# Shaping a helical minibinder against a clam protein

The surface covered by this binder was a patchwork of helices and loops, with aromatic side chains set among charged ones, many of them acidic. It belonged to a gamma-glutamylaminecyclotransferase-like protein from Veneridae, the venus clams, and the sequence may represent just one domain.

Target sequence: MAETLYMVFMYGTLKKGQPNEYFMNSLPCVEFLGLAETCKKYPLIINRDQWNLPMLLNREEKGKAVKGEVYQVNDDSLKELDRFEGHPEFYERTEIEVELIKDSKVVRCWTYFIKDFKEDVQQEYLSHYDSTGDHGLEYDQRENDEHPSQS

Starting binder: SRERERLRRRVERYRRRAVRRTRALERRFPRNAERVRAAYRRFLRELAGARTLQEALVAAGRFNQPLILMWSGFKLNE

Computed backbone of the complex, before any changes:
């Protein structure tokens, strides 16, 4: 019986070159399919109160078209992604359409939206995430209590 | 042997932090204690199987990220 495969769109810390790339590399069945952009606009923000975590809000046609990466994963890898993202308590996994840059093909992908976030919007929405980008809000996932909030 | 000793020290450091974080979450969100303990037990299994510092770091990240997000998610659902 053929194994079911899923497409997932990653916009944040799991992307190539971003702080949690190591997790994507640890998945038992994952294939990078290419760079993509969401067909619709969504708010992509950095949550300064939670380690500068990039978050996507499910407010269609607000914000910008979001750049990211499409991967193909099996069911076990999708379950690991759900666990890593704290689904369903923190992020909600939802299907969206994205356009692959290499050939303009539109594909349906799962992605992770922040669940029920009440934002106090004070900044421009992003079209792409880079932890070391011009925003100056580098992701801080340090494993210990040496978090800057203690100084 | 030097490498093995570094691995032992790193594993023990991660284990001690995991205990503290798990206890904090269980106290703050007692209705979710089983999910927190399940994450901790999985972490201990993965950490015990780690043969390199890289493998130990992966295990720590796979535990810390979900735990942090569970904390935030539990607050949202209060």

All structures and binding effects described here were computed, not measured.

The 78-residue binder had three helices, and the third supplied most of the starting interface, lying across the target's F23, W51, F84 and F90. In each round, a script mutated the best design so far, called the template, and the variant was compared with it.

## Round 1: R62Y

The binder's R62, in helix 3, rested on the target's F23 and formed a salt bridge with E80. With tyrosine there, computed binding went down. No reliable pose emerged, so losing the charge pair was only a possible explanation.

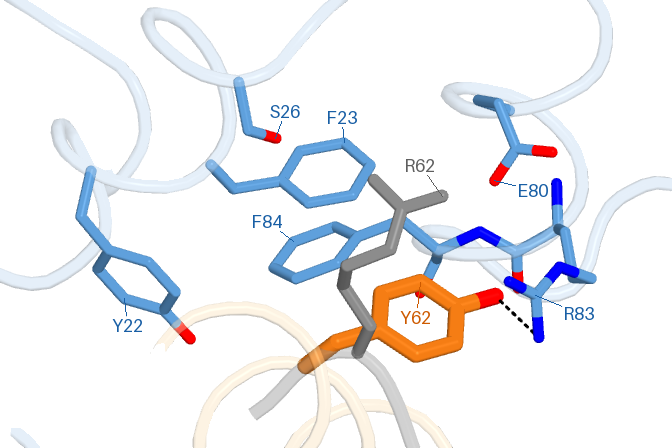
R62Y near the target's F23, E80, R83 and F84, with the old side chain gray, the new one orange and target residues blue. Only one of the repeated predictions is pictured each time, with dashes for its possible hydrogen bonds; the text follows the consensus of the predictions, so the two can differ.

## Round 2: R62M and Q65L

R62 was replaced along with Q65, which lay against the target's F84 and hydrogen-bonded to Y139. Computed binding fell, again without a trustworthy pose. Neither greasy replacement could supply the original polar interactions, which may have mattered.

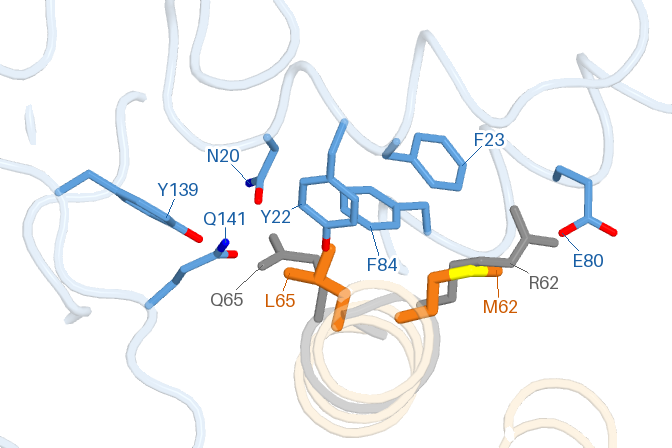
R62M and Q65L, overlaid on the earlier pose, near the target's F23, E80, F84 and Y139.

## Round 3: N77D

Near the binder's C-terminus, N77 only grazed the target's K115. Aspartate lowered computed binding. The variant could not be placed with confidence, and so faint an original contact offered little explanation.

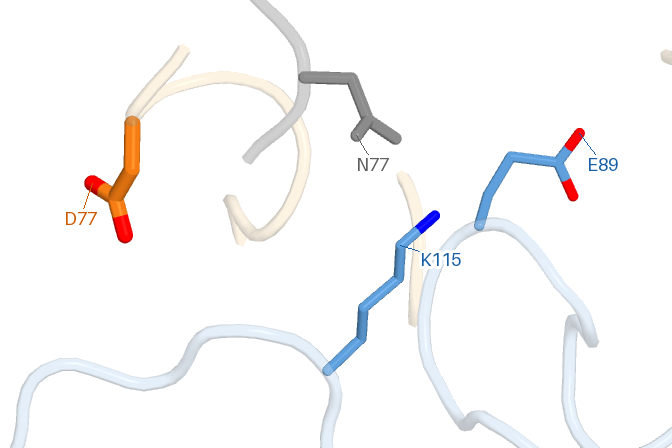
N77D, overlaid on the earlier pose, with the target's E89 and K115.

## Round 4: A24K

A24, in helix 1, had no lasting contact with the target. Computed binding went up with lysine, and this variant became the template. K24 found no steady partner either, but the pose shifted, bringing the binder's L57 onto the target's P148 and its L69 onto W51. Extra positive charge may have suited the acidic surface.

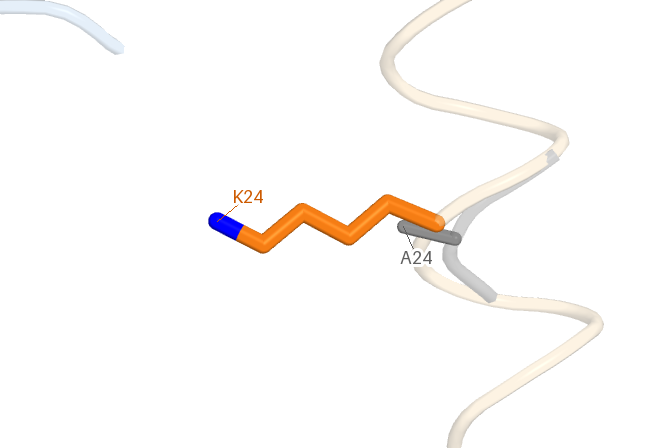
A24K, with no target residue close enough to draw.

## Round 5: R17K, Q54H and L69F

The binder's R17 brushed the target's D145 and E146, Q54 hydrogen-bonded to S151, and L69 sat among W51, E85, F90 and Y91. Together the mutations raised computed binding, and all were kept.

K17 formed a salt bridge with the target's D145, H54 had no steady contact, and the larger F69 additionally reached L53 and F84. Either the charge pair or the broader packing could have helped.

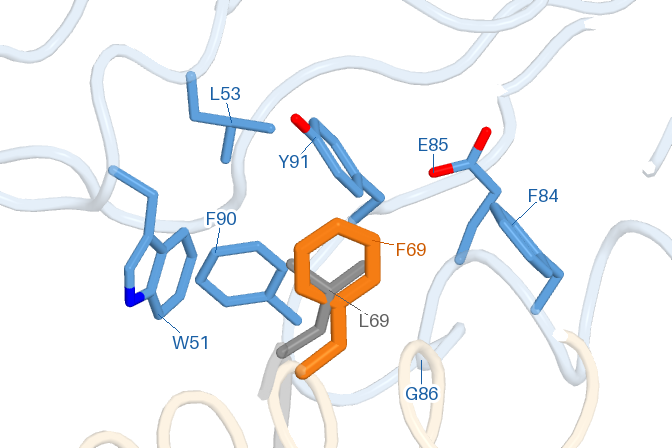
L69F among the target's W51, L53, F84, E85, F90 and Y91.

## Round 6: R21Y

From helix 1, R21 donated a hydrogen bond to the backbone of the target's E143. Tyrosine sent computed binding sharply down and left no dependable pose. A flexible, positive side chain probably suited this acidic loop better than a neutral ring.

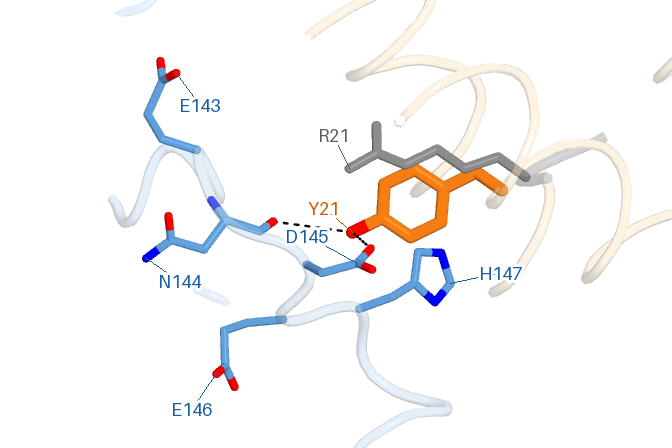
R21Y beside the target's loop from E143 to H147.

## Round 7: R62Y, P66R and S72Y

In helix 3, R62 contacted the target's F23, S26 and E80, P66 leaned on R83 and F84, and S72 touched F90. Computed binding rose, and the trio entered the template.

In a shifted pose, Y62 packed against the target's F23, R83 and F84 and hydrogen-bonded to E80, while R66 hardly touched R83. Y72 spread across N47, D49, W51, L53, M55 and F90, plausibly filling space that serine left empty. Removing proline may also have steadied the helix. Since R62Y alone had lowered computed binding in round 1, its effect apparently depended on context, or its companions outweighed it.

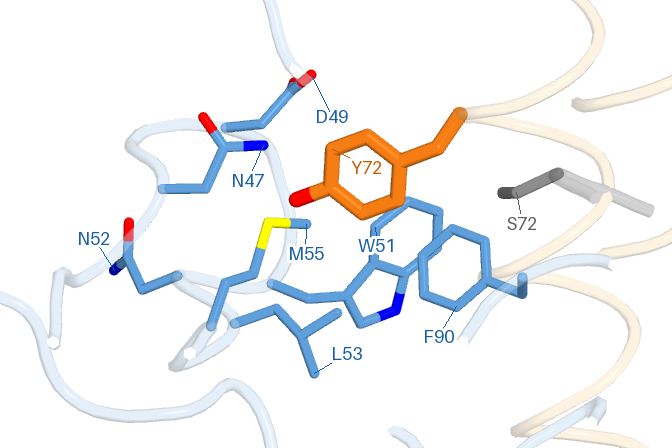
S72Y with the target's N47, D49, W51, L53, M55 and F90.

## Round 8: M70L

M70, in helix 3, made no consistent contact with the target. Leucine lifted computed binding and was carried forward. It had no steady contact either, though the binder's R66 gained a salt bridge with the target's E89 and Y62 lost its hydrogen bond to E80. The benefit was presumably indirect.

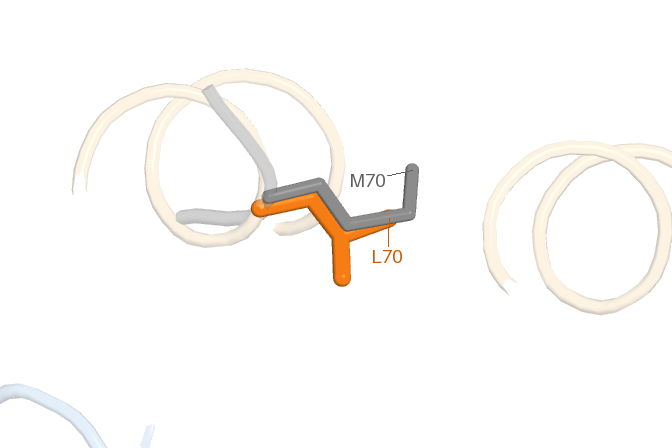
M70L, with no target residue within drawing distance.

## Round 9: E46G

The binder's E46, in helix 2, formed a salt bridge with the target's R83. Down went computed binding with glycine. That bridge vanished, as did the one from the binder's R66 to the target's E89. The lost charge pairs, and glycine's tendency to loosen helices, were likely causes.

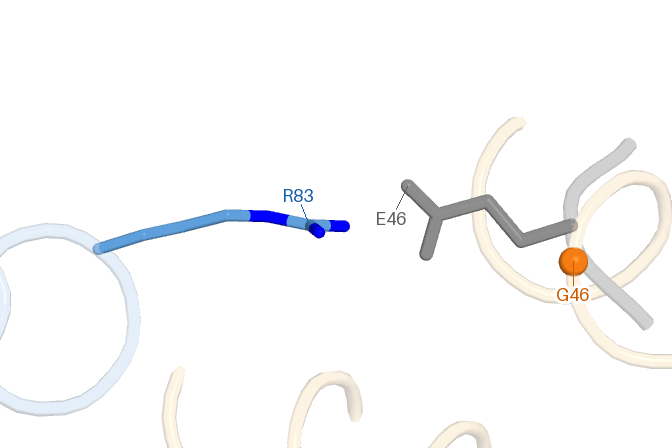
E46G opposite the target's R83.

## Round 10: R10N, L57G and Q65M

R10 touched the target's S151 and bonded to its backbone, L57 rested on Y22, and Q65 packed against F84 and bonded to its backbone. The combination reduced computed binding.

The pose moved, N10 lost contact, and G57 barely reached the target's Y22. M65 still lay on F84 but lacked the hydrogen bond. Any of these losses might have been responsible.

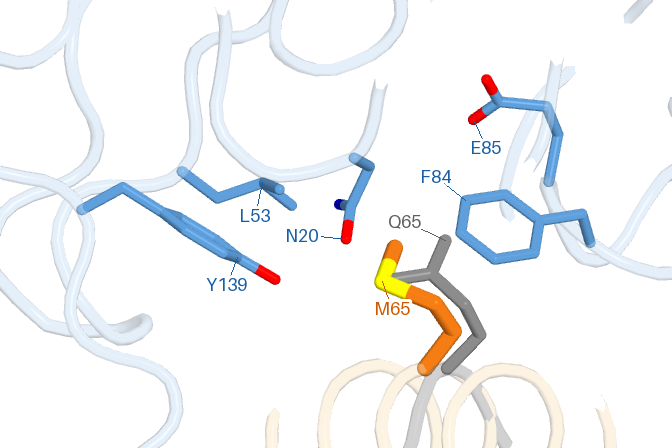
Q65M near the target's L53, F84, E85 and Y139.

## Round 11: R20N

The binder's R20, in helix 1, had no regular partner on the target. With asparagine, computed binding held about level, and the template kept arginine. The new residue also stayed unengaged, which probably explained the tolerance, although the binder's Q65 gained a hydrogen bond to the target's Y139.

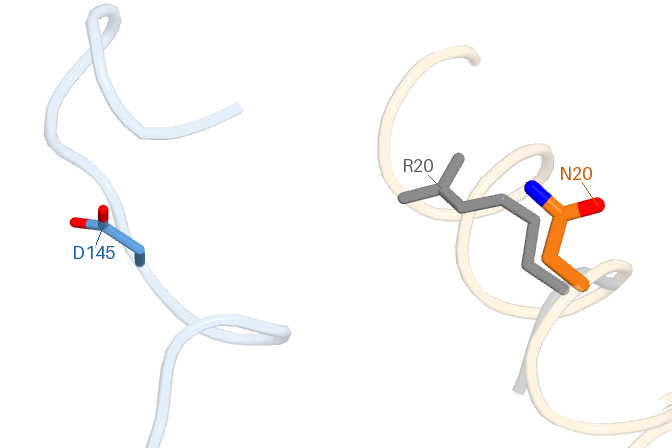
The binder's R20N near the target's D145.

## Round 12: V58A, Y62H and Q65N

V58 skimmed the target's F23 and S26, Y62 lay across F23, R83 and F84, and Q65 held F84 through packing and a backbone hydrogen bond. Computed binding dropped steeply.

The smaller replacements kept those contacts, and H62 even bonded to the target's E80. The binder's R66 lost its salt bridge to E89, but the contacts did not account for so large a fall.

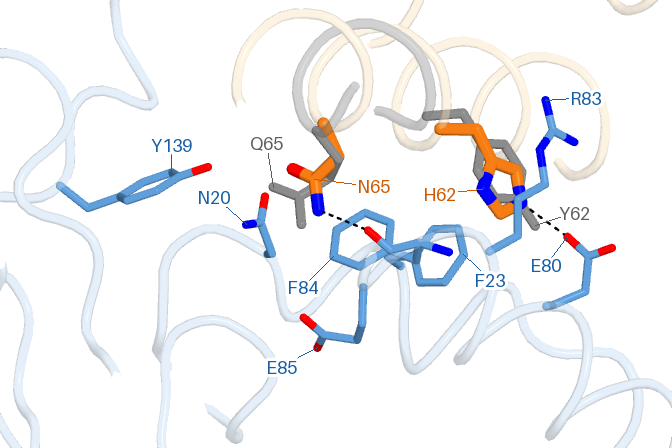
Y62H and Q65N near the target's F23, E80, R83 and F84.

## Round 13: R21V and Y62F

R21 packed along the target's E143 and N144, hydrogen-bonding to the latter, while Y62 covered F23, R83 and F84. This pair took computed binding down.

F62 kept the same partners, whereas V21 scarcely reached the target's E143. The binder's R66 also left E89 and sat near the like-charged R83. Round 6 made the loss of R21 a natural suspect, though the missing tyrosine hydroxyl could have contributed.

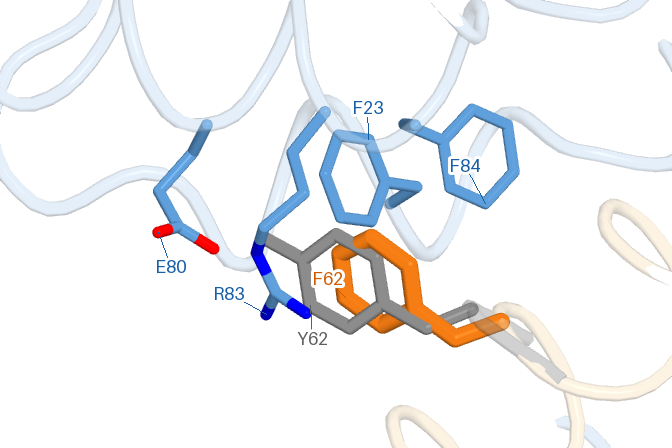
Y62F with the target's F23, E80, R83 and F84.

## Round 14: K24F and L76T

By now K24 formed a salt bridge with the target's E143, and L76, near the end of helix 3, rested on D116 and K118. A large decline in computed binding followed.

F24 settled on the target's H147 and P148, T76 lost contact, and the pose shifted, costing the binder's Q65 and F69 interactions with F84. The new ring contacts apparently could not offset the lost charge pair and packing.

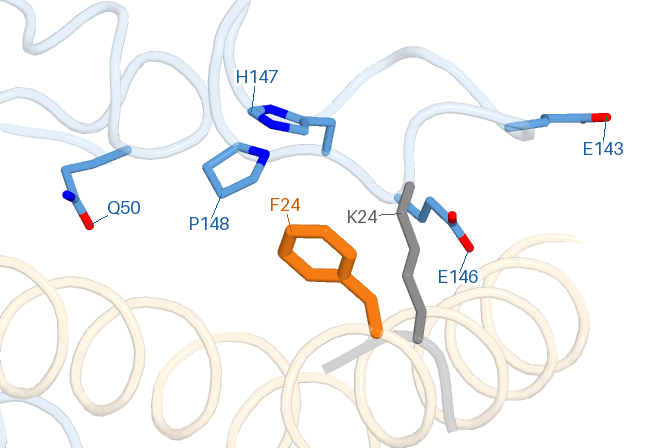
K24F near the target's E143, H147 and P148.

## Round 15: F69L and G73K

F69 sat among the target's F84, E85, G86, F90 and Y91, while G73 had no stable contact. Computed binding climbed, and both mutations joined the template.

L69 retained the target's E85, F90 and Y91. K73 lay along E89 and F90 and formed a salt bridge with E89, as the binder's R66 moved to F90 and the backbone of R83. Lysine offered a complementary charge and better helix propensity than glycine, but its effect was not tested separately.

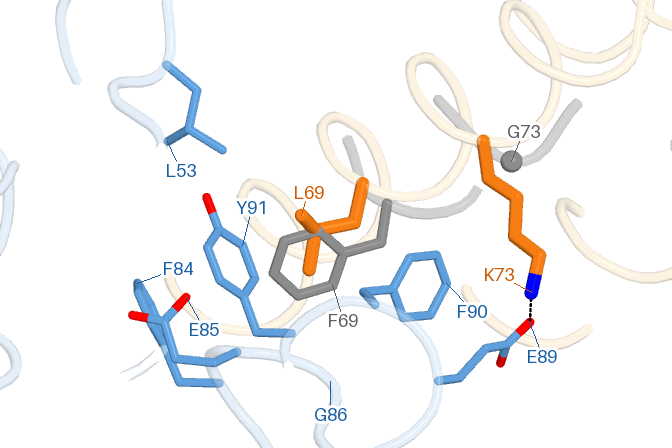
F69L and G73K with the target's E85, E89, F90 and Y91.

## Round 16: Q65Y

Q65 packed against the target's F84 and now hydrogen-bonded to E85. Computed binding went down with tyrosine. Y65 kept both interactions and added L53, but the binder's H54, Y62 and R66 lost packing on the target's S26, F23 and F90, respectively. The bulky ring may have unseated its neighbors.

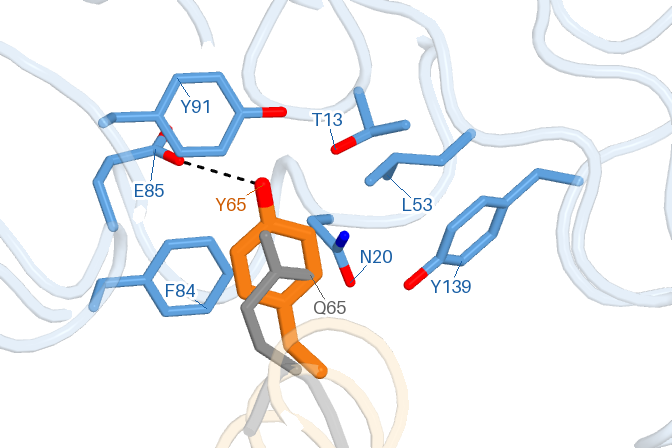
Q65Y among the target's L53, F84, E85 and Y139.

## Round 17: K24L, R66V and L70F

K24 just brushed the target's Q50, R66 bonded to the backbone of R83, and both R66 and L70 touched F90. The three mutations lowered computed binding.

L24 and F70 kept their predecessors' contacts, but V66 had none, and the binder's K73 switched its salt bridge from the target's E89 to D116. Removing two positive charges near an acidic surface may have hurt.

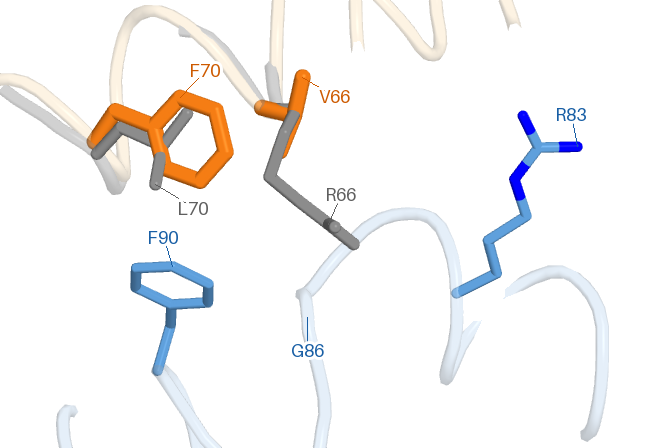
R66V and L70F near the target's R83, G86 and F90.

## What this target wants from a binder

The best design came from round 15, with computed binding far above the start and a confidently predicted interface. It carried R17K, A24K, Q54H, R62Y, P66R, M70L, S72Y and G73K.

Final binder: SRERERLRRRVERYRRKAVRRTRKLERRFPRNAERVRAAYRRFLRELAGARTLHEALVAAGYFNQRLILLWYKFKLNE

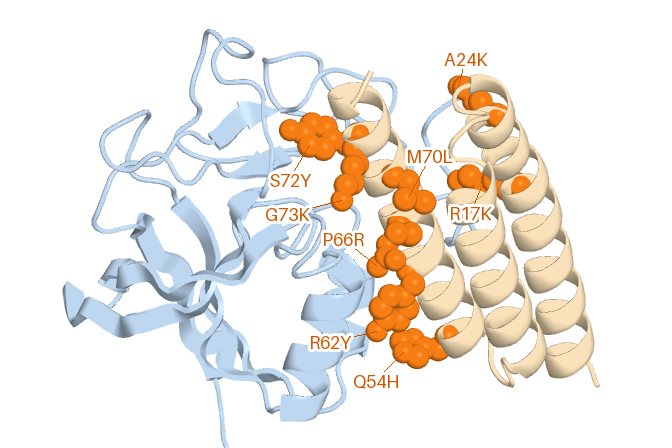
The final complex, with the target pale blue, the binder pale orange and side chains that differ from the start as orange spheres.

The predictions favored a third helix rich in large, hydrophobic side chains: Y62 over the target's F23 and F84, L69 and L70 against F90, Y72 reaching M55 and I114, and L76 along D116 to K118. Both leucine and phenylalanine served at binder position 69. At 65, every variant that replaced the slim, polar glutamine lost computed binding, though only tyrosine was tried alone.

Around that core, the models preferred complementary charge: the binder's K17 and R21 by the acidic loop from D140 to E146, K73 by E89, and E46 opposite R83. Lysine at 24 and arginine at 66 also belonged to the favored set, although several such choices were only tested in groups.

The predictions argued against neutral replacements at binder positions 21 and 24, glycine at 46, a bulky ring at 65 and aspartate at 77.